# Side-chain swaps in a minibinder against a Streptomyces oxidoreductase

The target is an NAD(P)-dependent oxidoreductase from Streptomyces, possibly a single domain of it.

Target sequence: MDERALRPAVAGRDAVLSAVGAPTNKRAGIASAATRGIVRAMAAGDVRRLVAISAAPVGEVTQGEALLGRAVLWPLVRAAFRKVYADLAVMERVIAASDTDWTVVRPPRLLDRPLTGTYRTALGTGVRDGHSLSRADLAHAMLALLDGPRAVRQYVGVAY

Starting binder: GSYFDYLVFAINKDGVKIFDVEDEEMYYLVFDKDKDKWIVVDEDGNEVPEGFEELLDPINEYLKKLRKR

Every structure and every effect on binding described here is predicted by computation rather than measured.

## Round 1: Ile59Leu

What happens when isoleucine in the binder's helix becomes its isomer, leucine?

Predicted affinity rises, and this design becomes the baseline. Ile59 only grazes the target's Leu143, whereas Leu59 packs against it. Leucine branches farther from the backbone, which may suit both the helix and this hydrophobic neighbor. The binder's Val8, Glu54 and Asp57 also gain contacts, with the target's Leu6, Ala136 and Leu115 respectively.

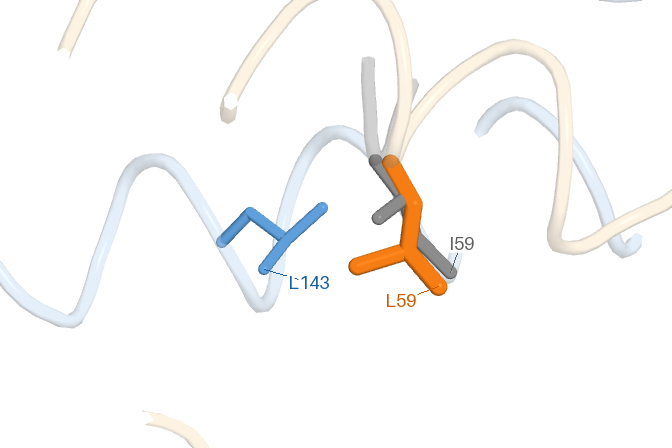
Ile59Leu beside the target's Leu143, with the old side chain gray, the new one orange and target residues blue. Each close-up shows one of several predicted models, with close polar atoms joined by dashes; only those that persist from model to model count as bonds in the text.

## Round 2: Tyr6Gly

How does the binder respond to losing an aromatic ring from the loop before its first strand?

It scores level with the baseline, which stays. Tyr6 only brushes the target's Val20, Asn25 and Lys26, while Gly6 forms a backbone hydrogen bond with the target's Ala19. That bond may offset some packing lost elsewhere, or the ring may simply contribute little.

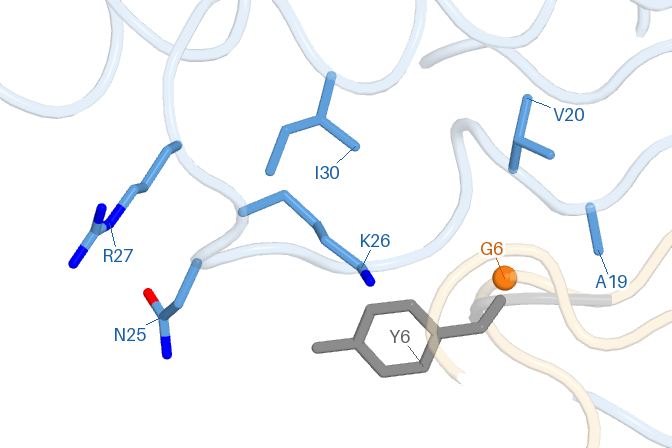
Tyr6Gly with the target's Ala19, Val20, Asn25, Lys26, Arg27 and Ile30.

## Round 3: Leu7Val

What does a shorter, beta-branched side chain do in the binder's first strand?

Predicted affinity falls, so Leu7 stays. Both residues make the same backbone hydrogen bond with the target's Ala19, so the local contact does not explain the result. Nearby, the binder's Asp5 loses its salt bridge to the target's Arg135 and its contact with Ala22, and the binder's Val8 leaves the target's Leu6. Valine may subtly reposition this stretch.

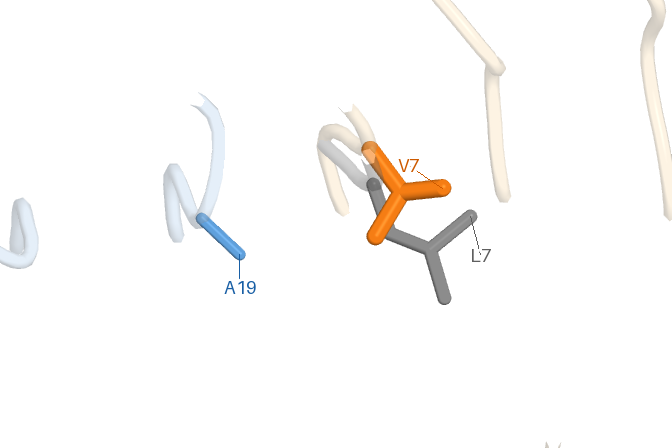
Leu7Val next to the target's Ala19.

## Round 4: Val16Ala/Lys17Arg/Phe19Tyr

How do these swaps along the binder's second strand fare together?

The variant scores above the baseline and replaces it, carrying all three forward. The binder's Lys17 hydrogen-bonds to the backbone of the target's Pro8; Arg17 reaches the backbones of Ala9 and Ala11 as well. Its guanidinium group can donate to several carbonyls at once, plausibly a benefit despite the like charge of the target's Arg13 nearby.

The binder's Tyr19 rests on the target's Ala5 and Leu6 as phenylalanine does, and position 16 hardly meets the target either way. Arginine is the tempting explanation, but no variant isolates it.

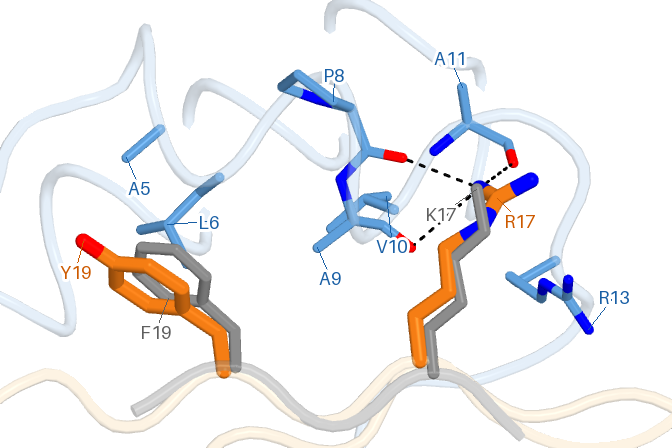
Lys17Arg and Phe19Tyr with the target's Ala5, Leu6, Pro8, Ala9, Val10, Ala11 and Arg13.

## Round 5: Tyr3Ser

What follows from a small polar residue near the binder's N-terminus?

Predicted affinity holds steady, and the baseline is kept. Neither tyrosine nor serine makes a lasting target contact here. Elsewhere, the salt bridge between the binder's Glu22 and the target's Arg27 disappears without evident cost, suggesting that it is dispensable.

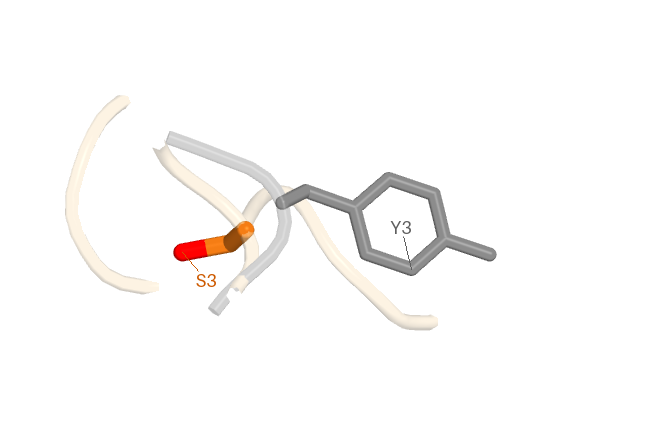
Tyr3Ser, with no target residue near enough to draw.

## Round 6: Tyr6Gly/Glu24Lys/Glu54Asp

Where does the loop glycine lead when joined by a charge reversal and a shorter acid?

The combination scores on a par with the baseline and is set aside. Tyr6, which now packs against the target's Lys26 and Ile30, again gives way to a backbone bond with Ala19. The binder's position 24 stays clear of the target. Its Asp54 packs against the target's Arg135 and Ala136 but remains near the negatively charged Asp112. Small gains and losses could be cancelling.

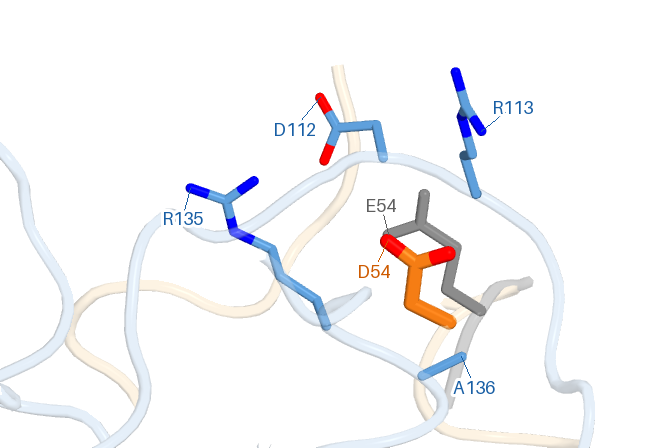
Glu54Asp among the target's Asp112, Arg113, Arg135 and Ala136.

## Round 7: Gly15Gln/Asp57Lys/Glu61His

What comes of replacing a second-strand glycine along with two acids in the binder's helix?

Predicted affinity falls sharply, and the swaps are discarded. Position 15 only skims the target's Arg13, and position 57 its Leu115, both before and after. His61 loses the hydrogen bond that Glu61 makes to the target's His140, and the binder's Arg17 loses its bond to the target's Ala9.

These modest changes hardly explain so large a fall. Glycine may allow a backbone shape that glutamine resists, but no single swap can be blamed.

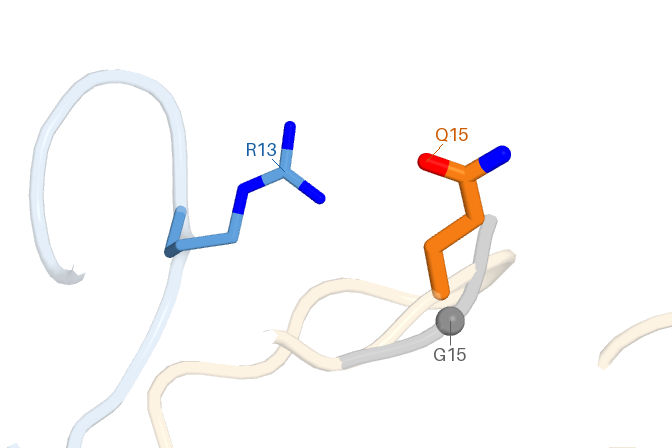
Gly15Gln beside the target's Arg13.

## Round 8: Glu54Asp

What does the shorter acid in the binder's helix do alone?

Predicted affinity is essentially unchanged, so Glu54 remains. Asp54 forms a salt bridge with the target's Arg135, but the binder's Asp5 loses its own bridge to that arginine. One partner appears to replace another, while the like charge of the target's Asp112 is still close.

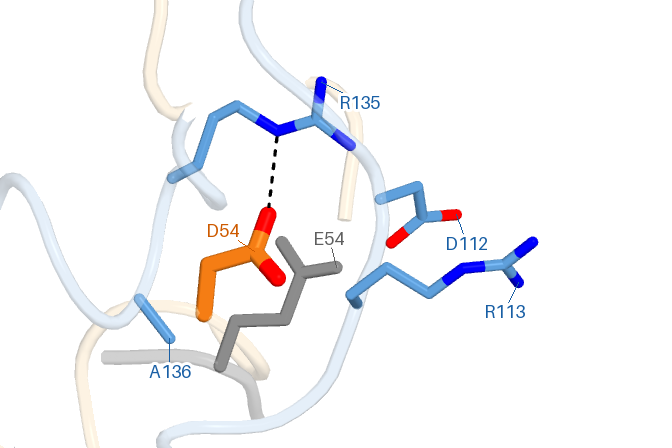
Glu54Asp with the target's Asp112, Arg113, Arg135 and Ala136.

## Round 9: Ser2Tyr

How does a large ring fare at the start of the binder?

The design ties with the baseline, and Ser2 is retained. Serine lies against the target's Arg135; tyrosine keeps that contact and also packs against and hydrogen-bonds to Asp112. Contacts made by a potentially mobile chain end may be worth little.

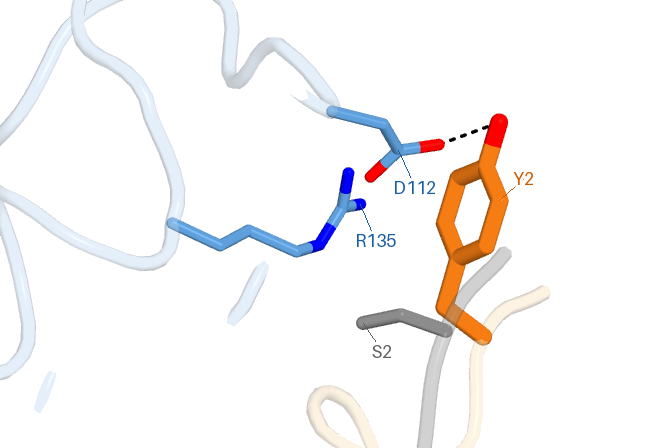
Ser2Tyr near the target's Asp112 and Arg135.

## Round 10: Leu7Val/Ile11Val/Met26Tyr

What results from two valines in the binder's first strand and a tyrosine in its third?

This variant scores below the baseline and is dropped. Both valines preserve the backbone pairing, and Val11 adds contact with the target's Leu17. Tyr26 keeps methionine's packing on the target's Ala9 and adds a bond to the backbone of Ala5. However, the binder's Arg17 and Glu61 lose their bonds to the target's Ala9 and His140, respectively. Leu7Val, unfavorable alone in round 3, is a reasonable suspect, though the others are not cleared.

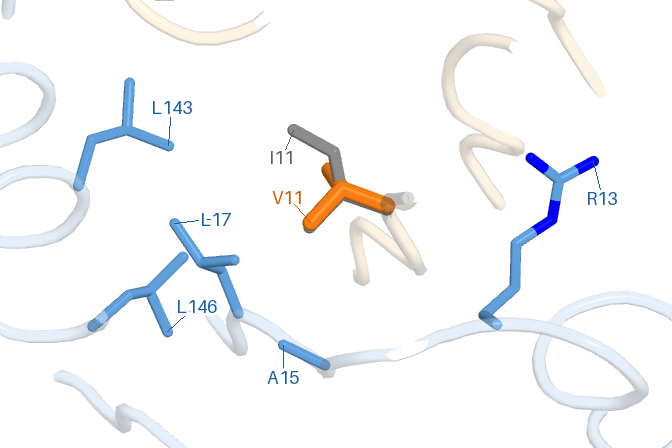
Ile11Val with the target's Arg13, Ala15, Leu17, Leu143 and Leu146.

## Round 11: Glu61Lys

What is the effect of reversing this charge on the binder's helix?

Predicted affinity barely moves, leaving the baseline in place. Glu61 hydrogen-bonds to the target's His140, whereas Lys61 simply packs against it. The bond seems replaceable, so its loss alone is unlikely to account for round 7.

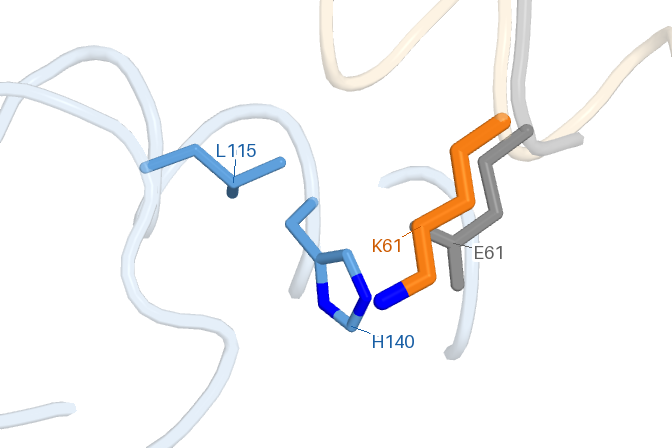
Glu61Lys with the target's Leu115 and His140.

## Round 12: Phe9Tyr/Lys13Phe/Glu22Lys

How does the binder take two aromatic swaps in its first strand plus a charge reversal in a loop?

Predicted affinity falls, and none of the swaps is kept. Tyr9 retains phenylalanine's backbone bond and packing with the target's Leu17, while position 13 stays at the fringe of the target's Asp14. Lys22 gives up the salt bridge to the target's Arg27, and the binder's Asn12 loses its bond to the target's Gly12.

Since round 5 sheds the same bridge harmlessly, other causes deserve thought, such as a hydroxyl in hydrophobic surroundings or a positive charge near arginine. This round cannot separate them.

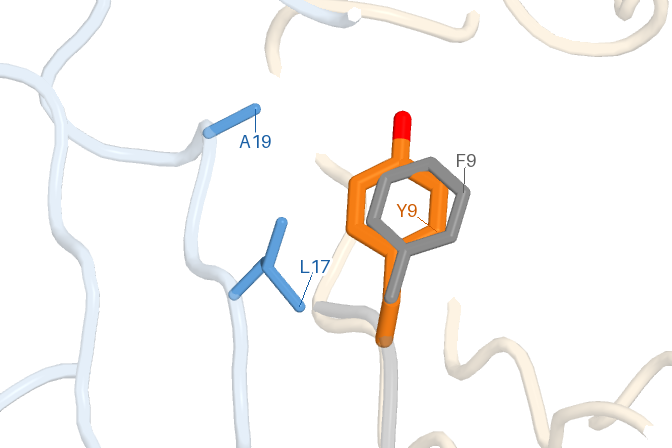
Phe9Tyr beside the target's Leu17 and Ala19.

## Round 13: Asp57His

What changes when an acid in the binder's helix becomes an imidazole ring?

The variant scores about even with the baseline, so Asp57 stays. His57 packs against the target's Leu115, which aspartate scarcely reaches, but the binder's Glu61 loses its bond to the target's His140. Neither change appears to matter much.

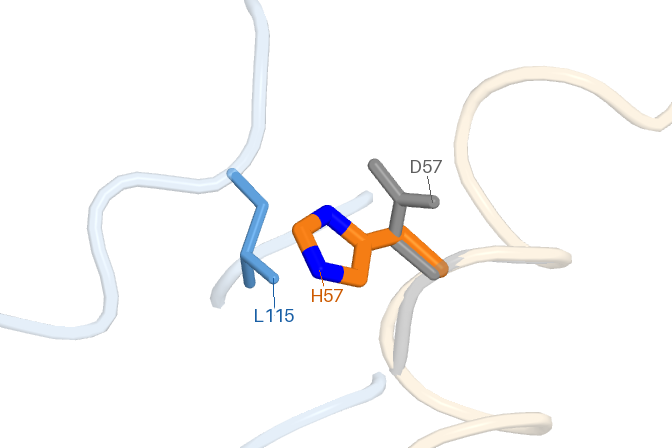
Asp57His next to the target's Leu115.

## Round 14: Val8Pro/Phe9Gly/Tyr19Ser

What happens with proline and glycine in the binder's first strand and serine in its second?

The design scores far below the baseline and is rejected. It cannot be placed reliably on the target, so its contacts are unknown. In the baseline, Val8 packs against the target's Leu6 and Ile38, Phe9 against its Leu17, and Tyr19 against its Ala5 and Leu6. Proline lacks a backbone NH, glycine favors flexibility, and serine offers little hydrophobic surface. Together they probably undermine both the strand and its packing.

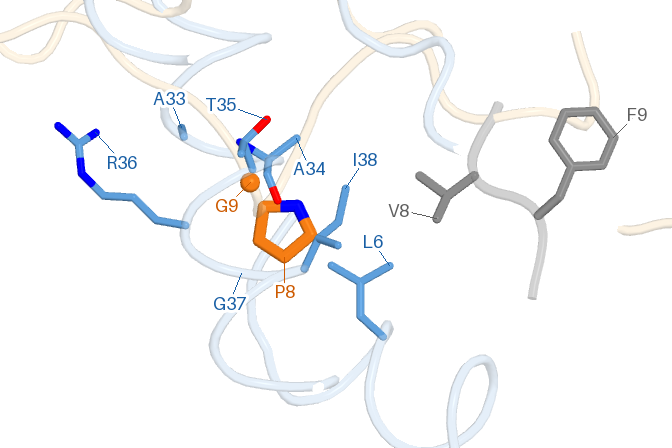
Val8Pro and Phe9Gly, laid onto the baseline's pose, with the target's Leu6 and Ala33 through Ile38.

## Round 15: Leu7Lys

How does a long, charged side chain fare at the binder's position 7?

Predicted affinity stays about the same, and Leu7 is kept. Lys7 preserves the backbone bond to the target's Ala19, while the binder's Glu22 again loses its salt bridge without apparent harm. This position evidently need not be hydrophobic. Valine's penalty may instead come from its shortness or its branching next to the backbone.

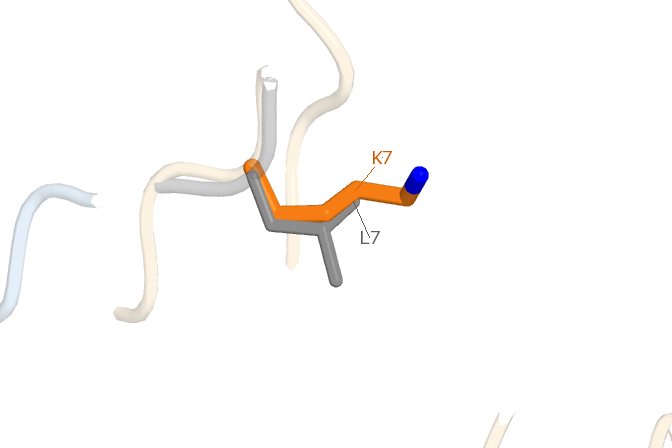
Leu7Lys, with no target residue within drawing range.

## Round 16: Phe9Arg

What does arginine do in place of the ring in the middle of the binder's first strand?

Predicted affinity falls steeply, so Phe9 stays. Phenylalanine both packs against the target's Leu17 and hydrogen-bonds to its backbone. Arg9 does neither, only brushing the target's Ala15 and Val16. The binder's Ile11 also loses its packing on the target's Ala15, and its Arg17 the bond to the target's Ala9. A charge is probably too costly to bury here, and it seems to disturb the strand pairing too.

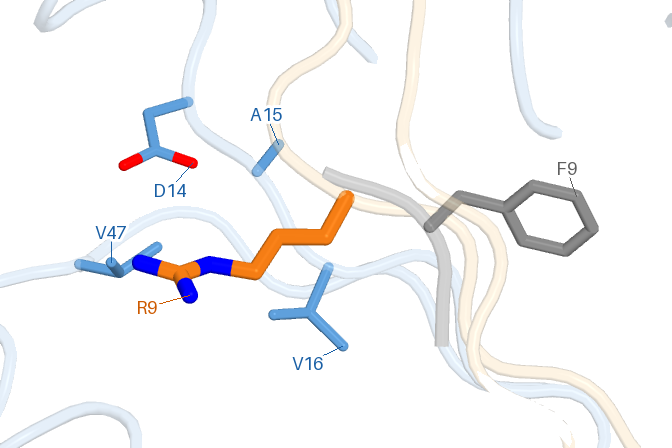
Phe9Arg, with the old binder laid onto the new pose, near the target's Asp14, Ala15, Val16 and Val47.

## What this target wants from a binder

The best design carries Ile59Leu/Val16Ala/Lys17Arg/Phe19Tyr. It scores far above the starting binder, and its interface is predicted with confidence.

Final binder: GSYFDYLVFAINKDGARIYDVEDEEMYYLVFDKDKDKWIVVDEDGNEVPEGFEELLDPLNEYLKKLRKR

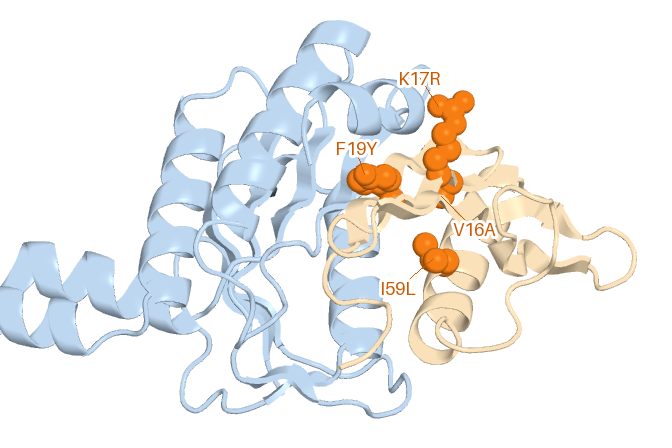
The final complex, with the target pale blue, the binder pale orange and side chains that differ from the start as orange spheres.

The predictions favor a binder that pairs strand to strand with the target, through backbone bonds from binder positions 7, 9 and 11 to the target's Ala19, Leu17, Ala15 and Asp14. Hydrophobic side chains support this pairing, most clearly Phe9 against the target's Leu17. The binder's Val8 and Tyr19 also pack there, though neither is tested alone.

On the binder's helix, the predictions favor leucine over isoleucine at position 59, against the target's Leu143. On the second strand, they favor Ala16, Arg17 and Tyr19 as a set, with arginine bonding to the target's backbone at Pro8, Ala9 and Ala11. The binder's Phe4, Asn12, Pro58 and Tyr62 make further contacts, but their preferences are untested.

The predictions argue against arginine at binder position 9, valine at 7, and proline and glycine in the pairing strand combined with loss of the ring at 19. Gly15Gln/Asp57Lys/Glu61His and Phe9Tyr/Lys13Phe/Glu22Lys are also disfavored as groups. Binder positions 2, 3, 6, 54, 57 and 61 tolerate the single swaps tried, and new contacts there bring no predicted gain.